The target was the CopZ zinc binding domain-containing protein from Pseudomonadota.

Target sequence: MECSEVSARTIAHHIRDAWKWVGKAGRYFFCDDPECDVVYFGDDGTLILKSQLRTQVGAKEAFDDFLVCYCFGVTKTDALSDPGIRNFVMTQTKLGLCACDTSNPSGRCCLKDFPGKRKTE

Starting minibinder: SRRRVRMLQRLIKIIKRIEKEAYDKFERAKKAGDERAAKFYHDLLEEHIRPIRYELLYLLRQL

Backbone model:
Amino acid sequence: MECSEVSARTIAHHIRDAWKWVGKAGRYFFCDDPECDVVYFGDDGTLILKSQLRTQVGAKEAFDDFLVCYCFGVTKTDALSDPGIRNFVMTQTKLGLCACDTSNPSGRCCLKDFPGKRKTE
Amino acid sequence: SRRRVRMLQRLIKIIKRIEKEAYDKFERAKKAGDERAAKFYHDLLEEHIRPIRYELLYLLRQL
């Protein structure tokens, strides 16, 4: 039951009517289970469902046309068919041009979401 | 094409700075309970600033 922690700032980037949403004290977590409608949950039992988000979260979808990199609009199909796209994203990220901490619903670097290989080594 | 890459990268950095400033004002308005101001900055971010950033990133990707 170990899920990655996510900031309220990340949630506010994706939740509908964000100007009305005030994050509570406590921690929030990202759920990547594709069989589950819960996207964020808090240690106080709060649940935020995919229907409450403006963003279509790729971890909840099975189709190849959903995003793995939200900053650059890279779909899973793009990542599988364009051998240079991962390096392009990495280069721009090193230059400070991406915003994965908010644009990615998980709040994590999108390079870890690219398909098919051990990317964190 | 290198001139266009550098131009786009500069523009992305500028819009990111503008986005950060607008987000800070959005959060301050929320903390102050000023829903009208919070909605204004939210809409500015969602309808204008972020679409510009995403379009510039997309154009950079095409070069």
């Amino acid at each position: 039951m170990e899920c990655s922690e996510v900031s309220a700032r990340t949630i506010a980037h994706h939740i509908r009517d964000a100007w009305k949403w005030v994050g509570k004290a406590g921690r929030y977590f990202f759920c990547d289970d594709p069989e589950c409608d819960v996207v964020y949950f808090g240690d106080d039992g709060t649940l935020i469902l995919k229907s409450q988000l403006r963003t279509q979260v790729g971890a909840k979808e099975a189709f190849d046309d959903f995003l793995v990199c939200y900053c650059f609009g890279v779909t899973k199909t793009d990542a599988l068919s364009d051998p240079g796209i991962r390096n392009f994203v990495m280069t721009q990220t090193k230059l400070g041009l991406c915003a994965c901490d908010t644009s990615n619903p998980s709040g994590r670097c999108c390079l870890k979401d690219f398909p098919g290989k051990r990317k964190t080594e | 094409s290198r001139r266009r890459v550098r131009m786009l990268q500069r523009l992305i950095k500028i819009i990111k700075r503008i986005e950060k400033e607008a987000y800070d004002k959005f959060e301050r308005a929320k903390k102050a309970g000023d829903e009208r101001a919070a909605k204004f900055y939210h809409d500015l971010l969602e309808e204008h600033i972020r679409p510009i950033r995403y379009e510039l990133l997309y154009l950079l990707r095409q070069l």

All structures and binding outcomes described here are computed predictions, with no experimental measurements behind them.

The first candidate carried E35L, and predicted affinity was essentially unchanged. In the binder's second helix, E35 had rested against target W19 and K20, whereas the leucine only grazed W19. A more hydrophobic residue near the tryptophan thus brought no extra packing, and the starting design remained the incumbent.

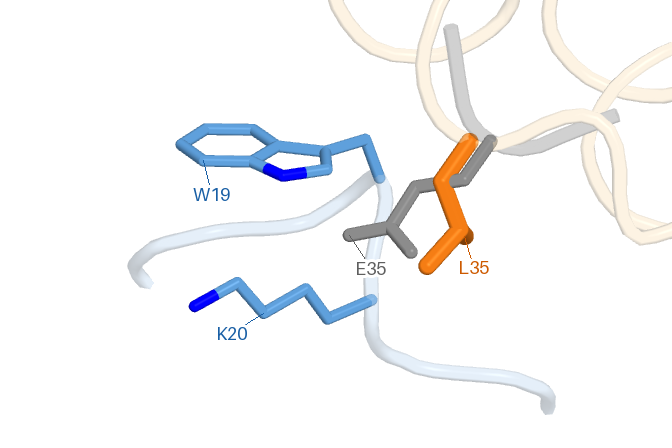
E35L beside target W19 and K20, with the old side chain in gray, the new one in orange and target residues in blue. Throughout, dashed lines are the polar contacts of just the one model drawn; a bond that most other predictions lack is treated as absent in the text.

Next came Y23L, E46G, L60R and R61E together, and the predicted effect was strongly negative. The binder could no longer be placed reliably. In the incumbent, Y23 lay against target R9, E46 paired with target R54, and L60 touched target F88 and Q92. Binder R61 hydrogen-bonded to the target backbone at F72 and G73, lay along V74, I85 and F88, and formed a salt bridge with D78. Reversing that charge was plausibly costly, though no single swap could be blamed.

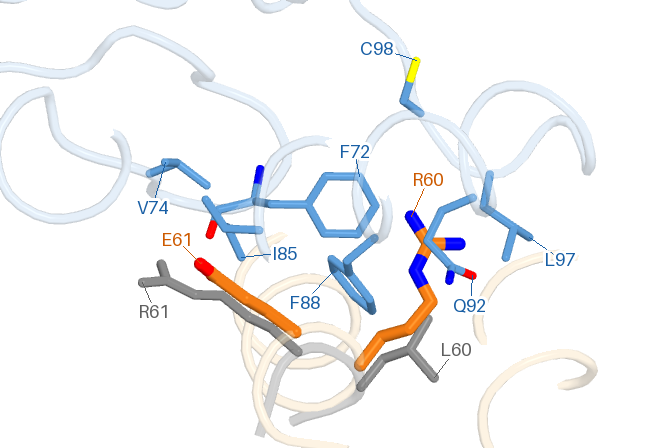
R61E and L60R laid onto the earlier design's pose, near target F72, V74, I85, F88 and Q92.

With L57Q, in the second helix, the binder was predicted to bind more tightly. Glutamine kept the leucine's contacts with target C71 and F72 and added a hydrogen bond to the backbone of target L97. The site apparently suited a side chain that could pack while offering a polar tip to the main chain. Nearby, binder R53 gained contact with target A99 and a hydrogen bond to S103. This candidate became the incumbent.

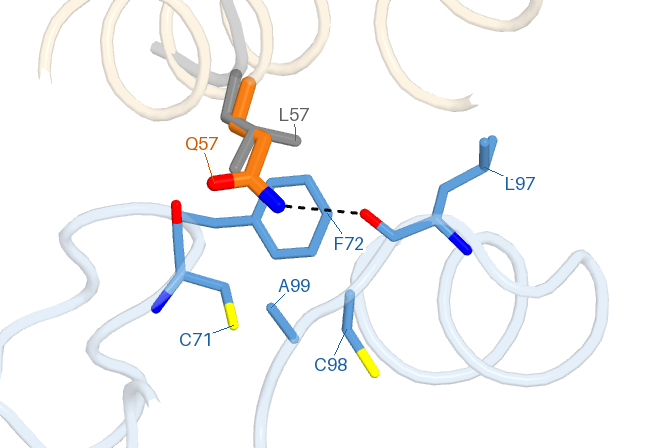
L57Q among target C71, F72, L97, C98 and A99.

H42S and R50Y were then made together in the second helix, and the modelled interface improved. Serine stayed against target W19 but gave up the histidine's contact with A18 and hydrogen bond to R54. Tyrosine lay against target H13 and R54, where arginine had engaged H13 alone. Binder R50 had sat close to target R54 in the starting design, so relief of charge repulsion may have helped, although neither swap was tested separately. Binder E19 also gained a salt bridge to target R9. Both swaps were carried forward.

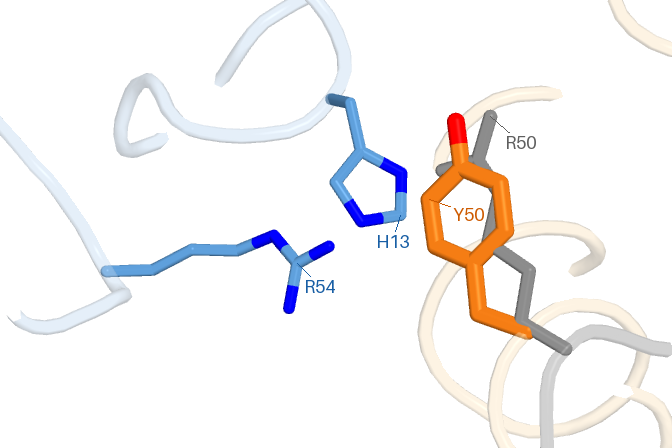
R50Y next to target H13 and R54.

For Y54W, one turn further along, predicted affinity was lower. The tyrosine had hydrogen-bonded to target H13 and S103 while nestling against both and C71. Tryptophan made only glancing contact with target Y70, C71 and G73, suggesting that the larger ring, lacking a hydroxyl, could not settle into the same polar niche. The incumbent kept Y54.

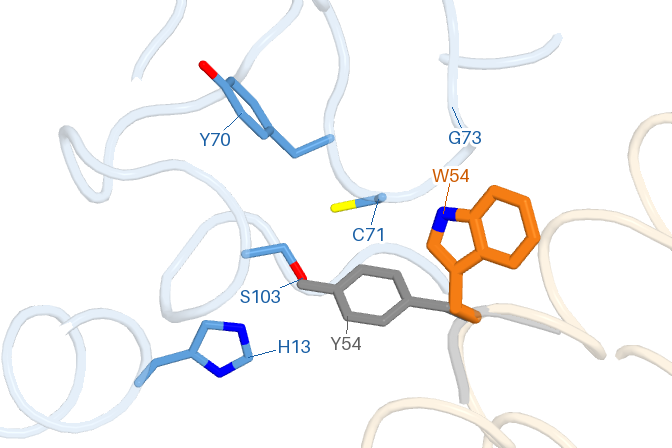
Y54W with target H13, Y70, C71, G73 and S103.

A candidate combining K16V, K39M, Y50Q and Y54G was predicted to bind about as well as the incumbent and was not adopted. Valine lost the lysine's hydrogen bonds to the target backbone at G96 and C98, and glycine lost the tyrosine's contacts. Methionine still touched target W19, while Q50 hydrogen-bonded to target H13 and R54. Elsewhere, binder Y23 gained a hydrogen bond to target H13, and binder D24 replaced E19 as the partner of target R9. Such gains may have offset the losses; in this setting, Y54 was dispensable.

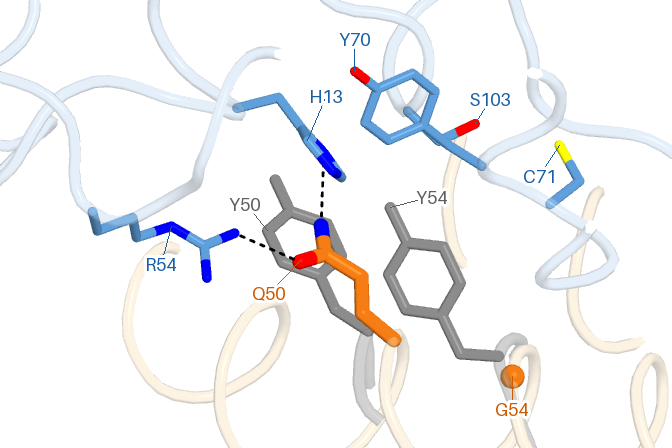
Y50Q and Y54G near target H13, R54, Y70, C71 and S103.

K16I alone, in the first helix, had a neutral predicted effect. Isoleucine exchanged the hydrogen bonds to the backbone of target G96 and C98 for nonpolar contact with L97, and binder K20 came against target R9. The trade seemed roughly even, and K16 stayed.

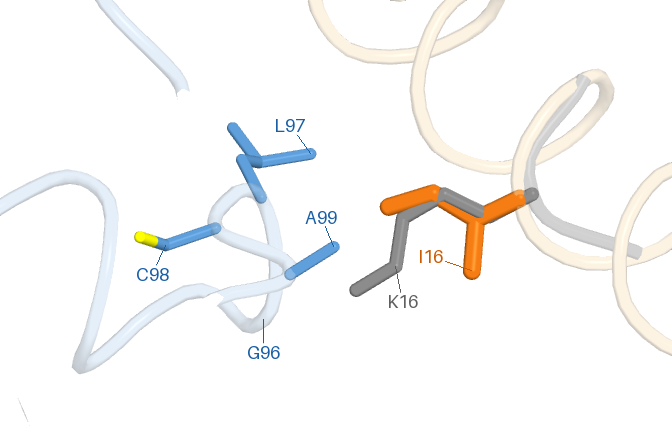
K16I alongside target G96, L97, C98 and A99.

With Y23K, also in the first helix, the modelled interface deteriorated sharply. No dependable binding arrangement emerged. The tyrosine had lain against target R9, and an aromatic ring is a good partner for arginine's flat guanidinium group. Lysine removed that surface and would have put one positive charge beside another, either of which could have contributed. The swap was discarded.

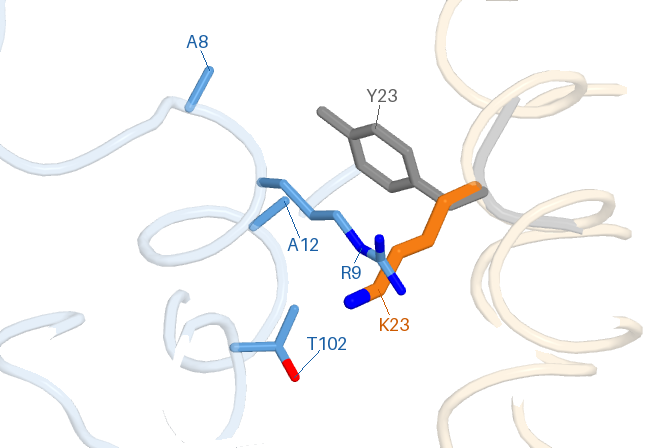
Y23K laid onto the earlier design's pose, with target A8, R9, A12 and T102.

The combination of K13L, K20D, F26L and L63Q had a positive predicted effect. In the first helix, K20 had only brushed target R9, whereas aspartate formed a salt bridge with it. Binder L13 kept the contact with target L97, L26 kept target W19 but lost A18, and the terminal residue 63 had no lasting contact before or after. Binder K30 and A38 picked up contacts with target W19, and K30 a hydrogen bond to the backbone of target A18. The charge reversal was an attractive explanation, but it was never isolated. All four swaps entered the incumbent.

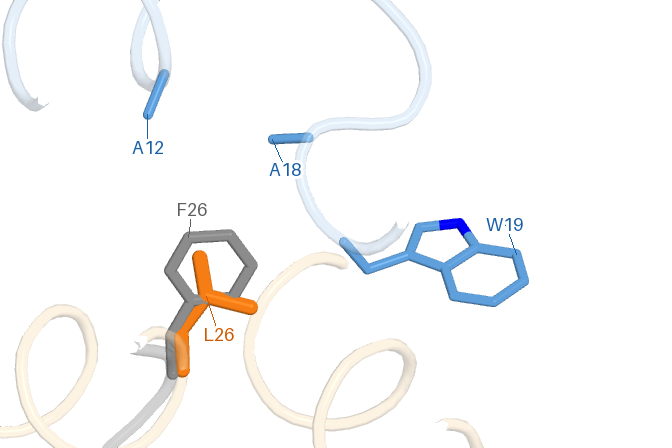
F26L beside target A12, A18 and W19.

The R53A candidate was predicted to bind more weakly. In the second helix, arginine had reached target A99 and hydrogen-bonded to S103, and alanine was too short to do either. The losses spread: binder E46 lost its salt bridge to target R54, and binder Y54 let go of target H13 and C71 while picking up G73. R53 may therefore have helped seat this stretch of helix, and it was retained.

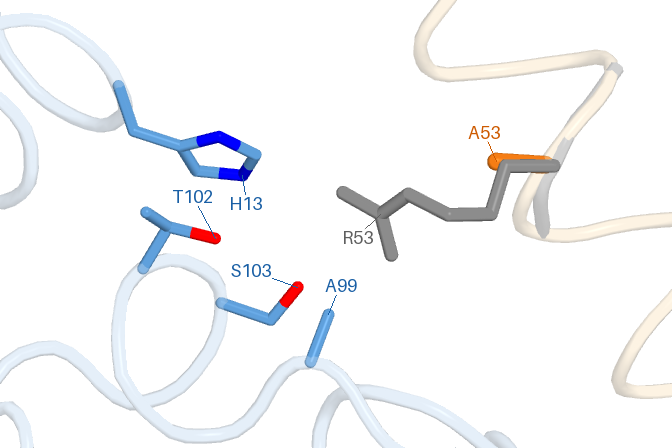
R53A with target H13, A99, T102 and S103.

L13V left predicted affinity about where it was. The shorter valine only skimmed target L97, against which leucine had packed, so close contact from this first-helix position seemed to matter little. The incumbent stood.

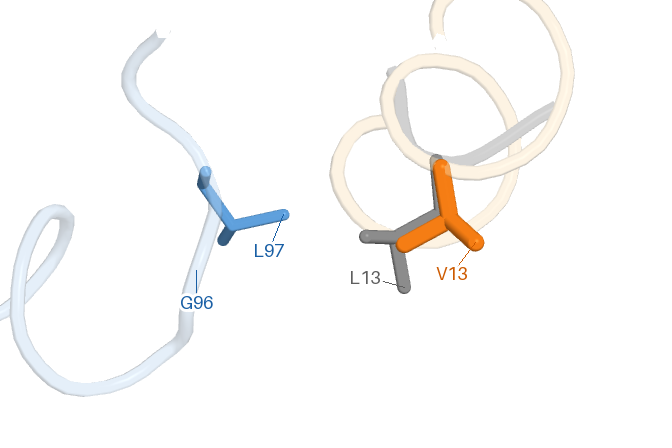
L13V near target G96 and L97.

When Q9R, S42Q, Y58F and R61F were combined, the modelled interface deteriorated. Binder residue 9 added contacts with target Q92 and L95, residue 42 added target A18, and residue 58 remained at the fringe of target F72. Phenylalanine at 61 still lay along target V74, I85 and F88, but could supply neither the arginine's backbone hydrogen bonds nor its salt bridge to target D78. Binder Y54 also lost its hydrogen bonds. The polar losses probably outweighed the added packing, and none of these swaps was kept.

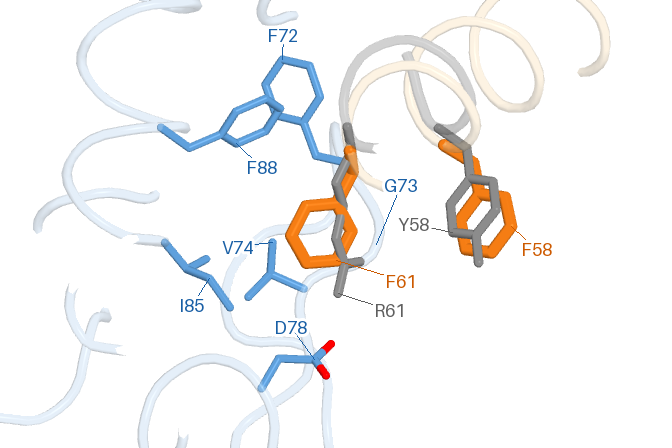
R61F and Y58F among target F72, G73, V74, D78, I85 and F88.

Predicted affinity was far lower for a candidate with K39F, Q57N, L60E and R61F. Its position on the target was too uncertain to read new contacts. In the incumbent, K39 touched target W19, while Q57, L60 and R61 covered the target patch around F72 and F88. Asparagine may have been too short to reach the backbone of target L97, and glutamate would have brought a charge against F88, on top of losing the arginine's polar bonds. The individual costs were unresolved, and the incumbent was unchanged.

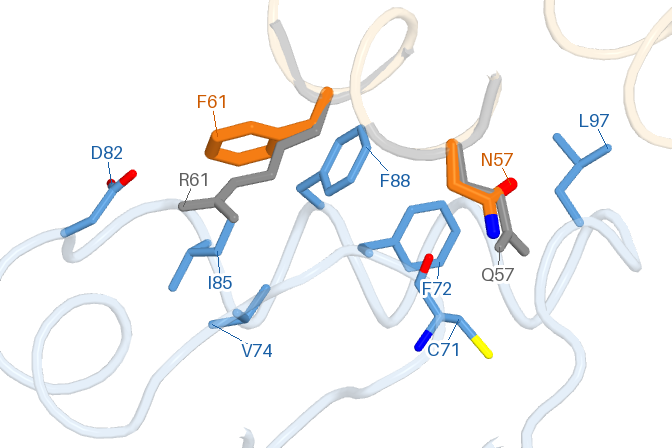
R61F and Q57N laid onto the earlier design's pose, near target C71, F72, V74, F88 and L97.

L13I, Y50F, R53M and Y54L together had a large negative predicted effect. Isoleucine still met target L97, and phenylalanine still lay against target H13 and R54, though without the tyrosine's hydrogen bond to H13. Methionine found no stable partner and leucine merely grazed target Y70, so neither bonded to target S103. The salt bridge from binder E46 to target R54 also disappeared. Stripping several polar groups from this face at once appeared to leave nothing in compensation, and the candidate was dropped.

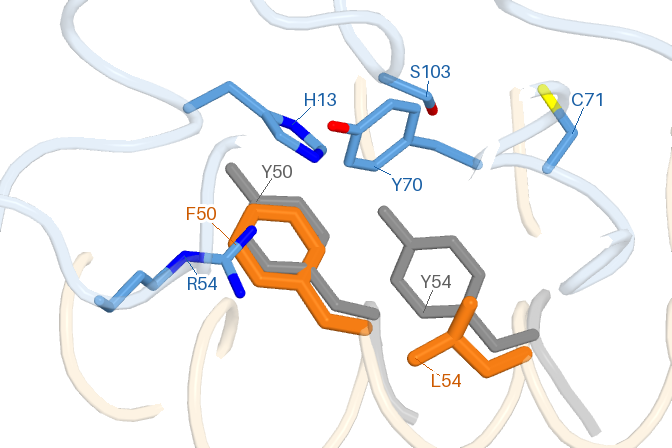
Y54L and Y50F with target H13, R54, Y70, C71 and S103.

After K39R, the modelled interface was neither better nor worse. Both residues leaned on target W19 from the second helix, as might be expected of two long, positively charged side chains beside an aromatic ring. The incumbent kept its lysine.

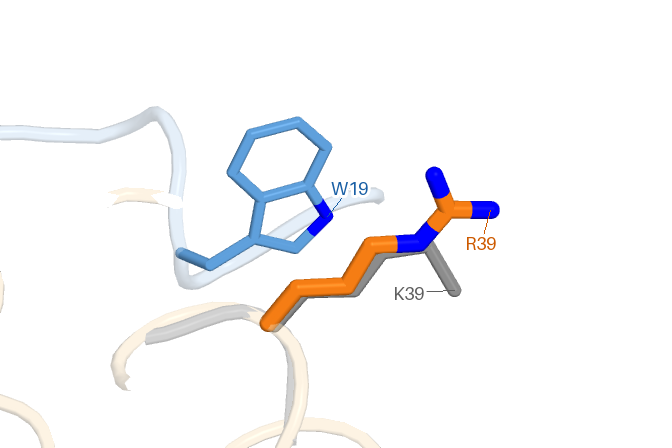
K39R next to target W19.

A candidate bearing S42F, E46H, R53F and Q57S, all in the second helix, was predicted to bind much more weakly. Both phenylalanines found surfaces, F42 on target A18 and W19 and F53 on target C71 and A99. However, histidine touched target R54 without a salt bridge, serine kept target F72 but lost C71 and the L97 backbone bond, and binder residues 53 and 54 no longer bonded to target S103. Aromatic bulk again seemed a poor substitute for specific polar pairing, and the swaps were set aside.

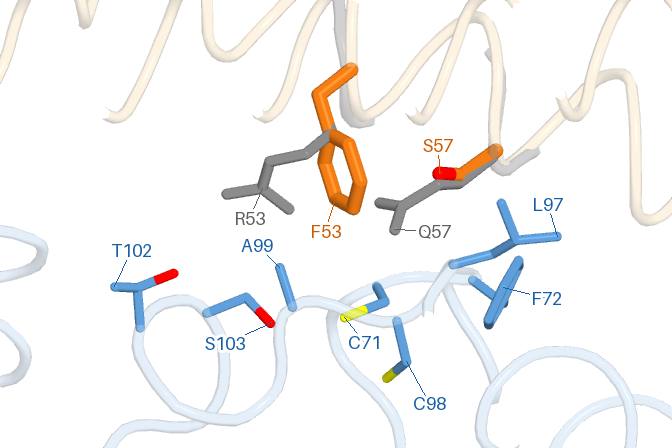
R53F and Q57S among target C71, F72, L97, A99 and S103.

With I12A, K16R, E19K and L60M, predicted affinity was much lower. No trustworthy complex was obtained, leaving only the old contacts as a guide. Alanine would have reduced binder I12's packing against target L97, and E19K would have turned a salt bridge with target R9 into a repulsion. K16R and L60M were chemically milder, but could not be cleared of a part. The incumbent stayed.

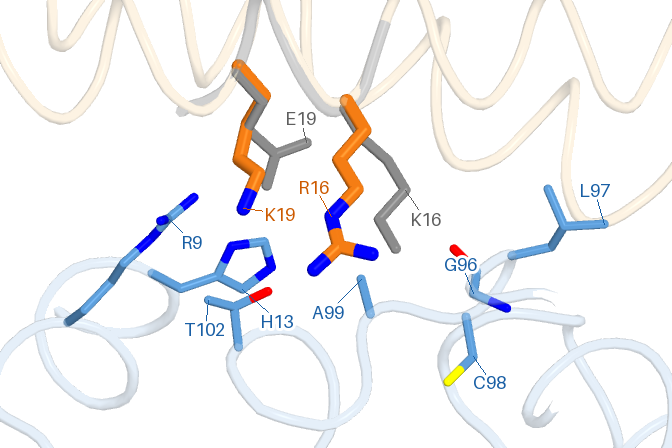
K16R and E19K laid onto the earlier design's pose, near target R9, H13, G96, L97 and C98.

Y23E paired with L60H gave a strongly negative predicted effect, and the binder found no well-defined placement. Glutamate might have been expected to complement target R9, but it removed the ring that had lain there, while histidine put a more polar group where leucine had met target F88 and Q92. The result was consistent with a need for the ring at binder position 23, although L60H could also have been responsible. Neither swap was kept.

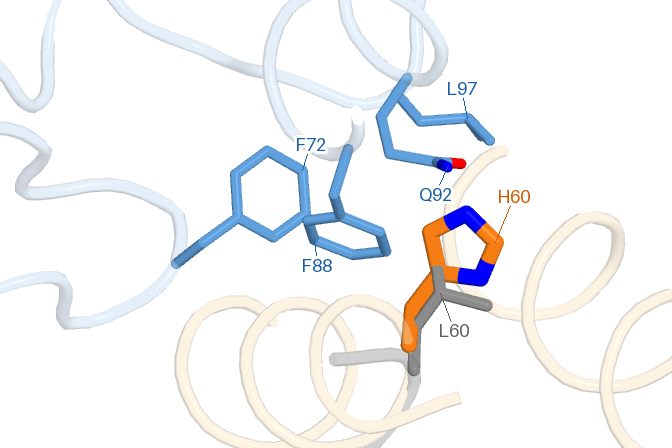
L60H laid onto the earlier design's pose, with target F72, F88, Q92 and L97.

The best design overall therefore carried K13L, K20D, F26L, H42S, R50Y, L57Q and L63Q. It was predicted to bind far more tightly than the starting design, and its interface was modelled with confidence.

Its sequence was: SRRRVRMLQRLILIIKRIEDEAYDKLERAKKAGDERAAKFYSDLLEEHIYPIRYELQYLLRQQ

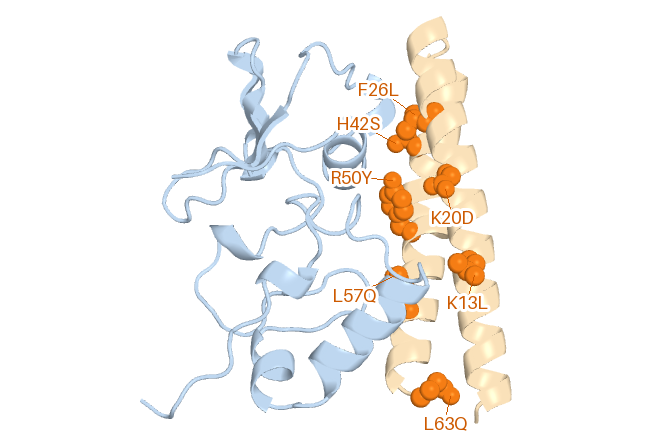
The whole final complex, with the target in pale blue, the binder in pale orange and side chains that differ from the start as orange spheres.

Taken together, the predictions favored a second helix whose side chains both packed and made polar bonds. That meant glutamine at binder position 57 for the target's L97 backbone, arginine at 53 for target A99 and S103, and tyrosine rather than tryptophan at 54 for target H13 and S103, although glycine was tolerated there in one combination. On evidence from combined swaps only, they also favored arginine at 61 for target D78 and the F72 and G73 backbone, leucine at 60 against target F88, and glutamate at 46 with an uncharged hydrogen-bonding residue at 50 beside target R54.

On the first helix, the preferred setting for target R9 was tyrosine at 23 with acidic residues at 19 and 20. Binder positions 13 and 16, near target L97, and 35 and 39, near target W19, tolerated the single swaps tried. The predictions argued against placing positive charge beside target R9 or R54, removing the ring at binder position 23, or trading several of the second helix's hydrogen bonds and salt bridges for hydrophobic bulk.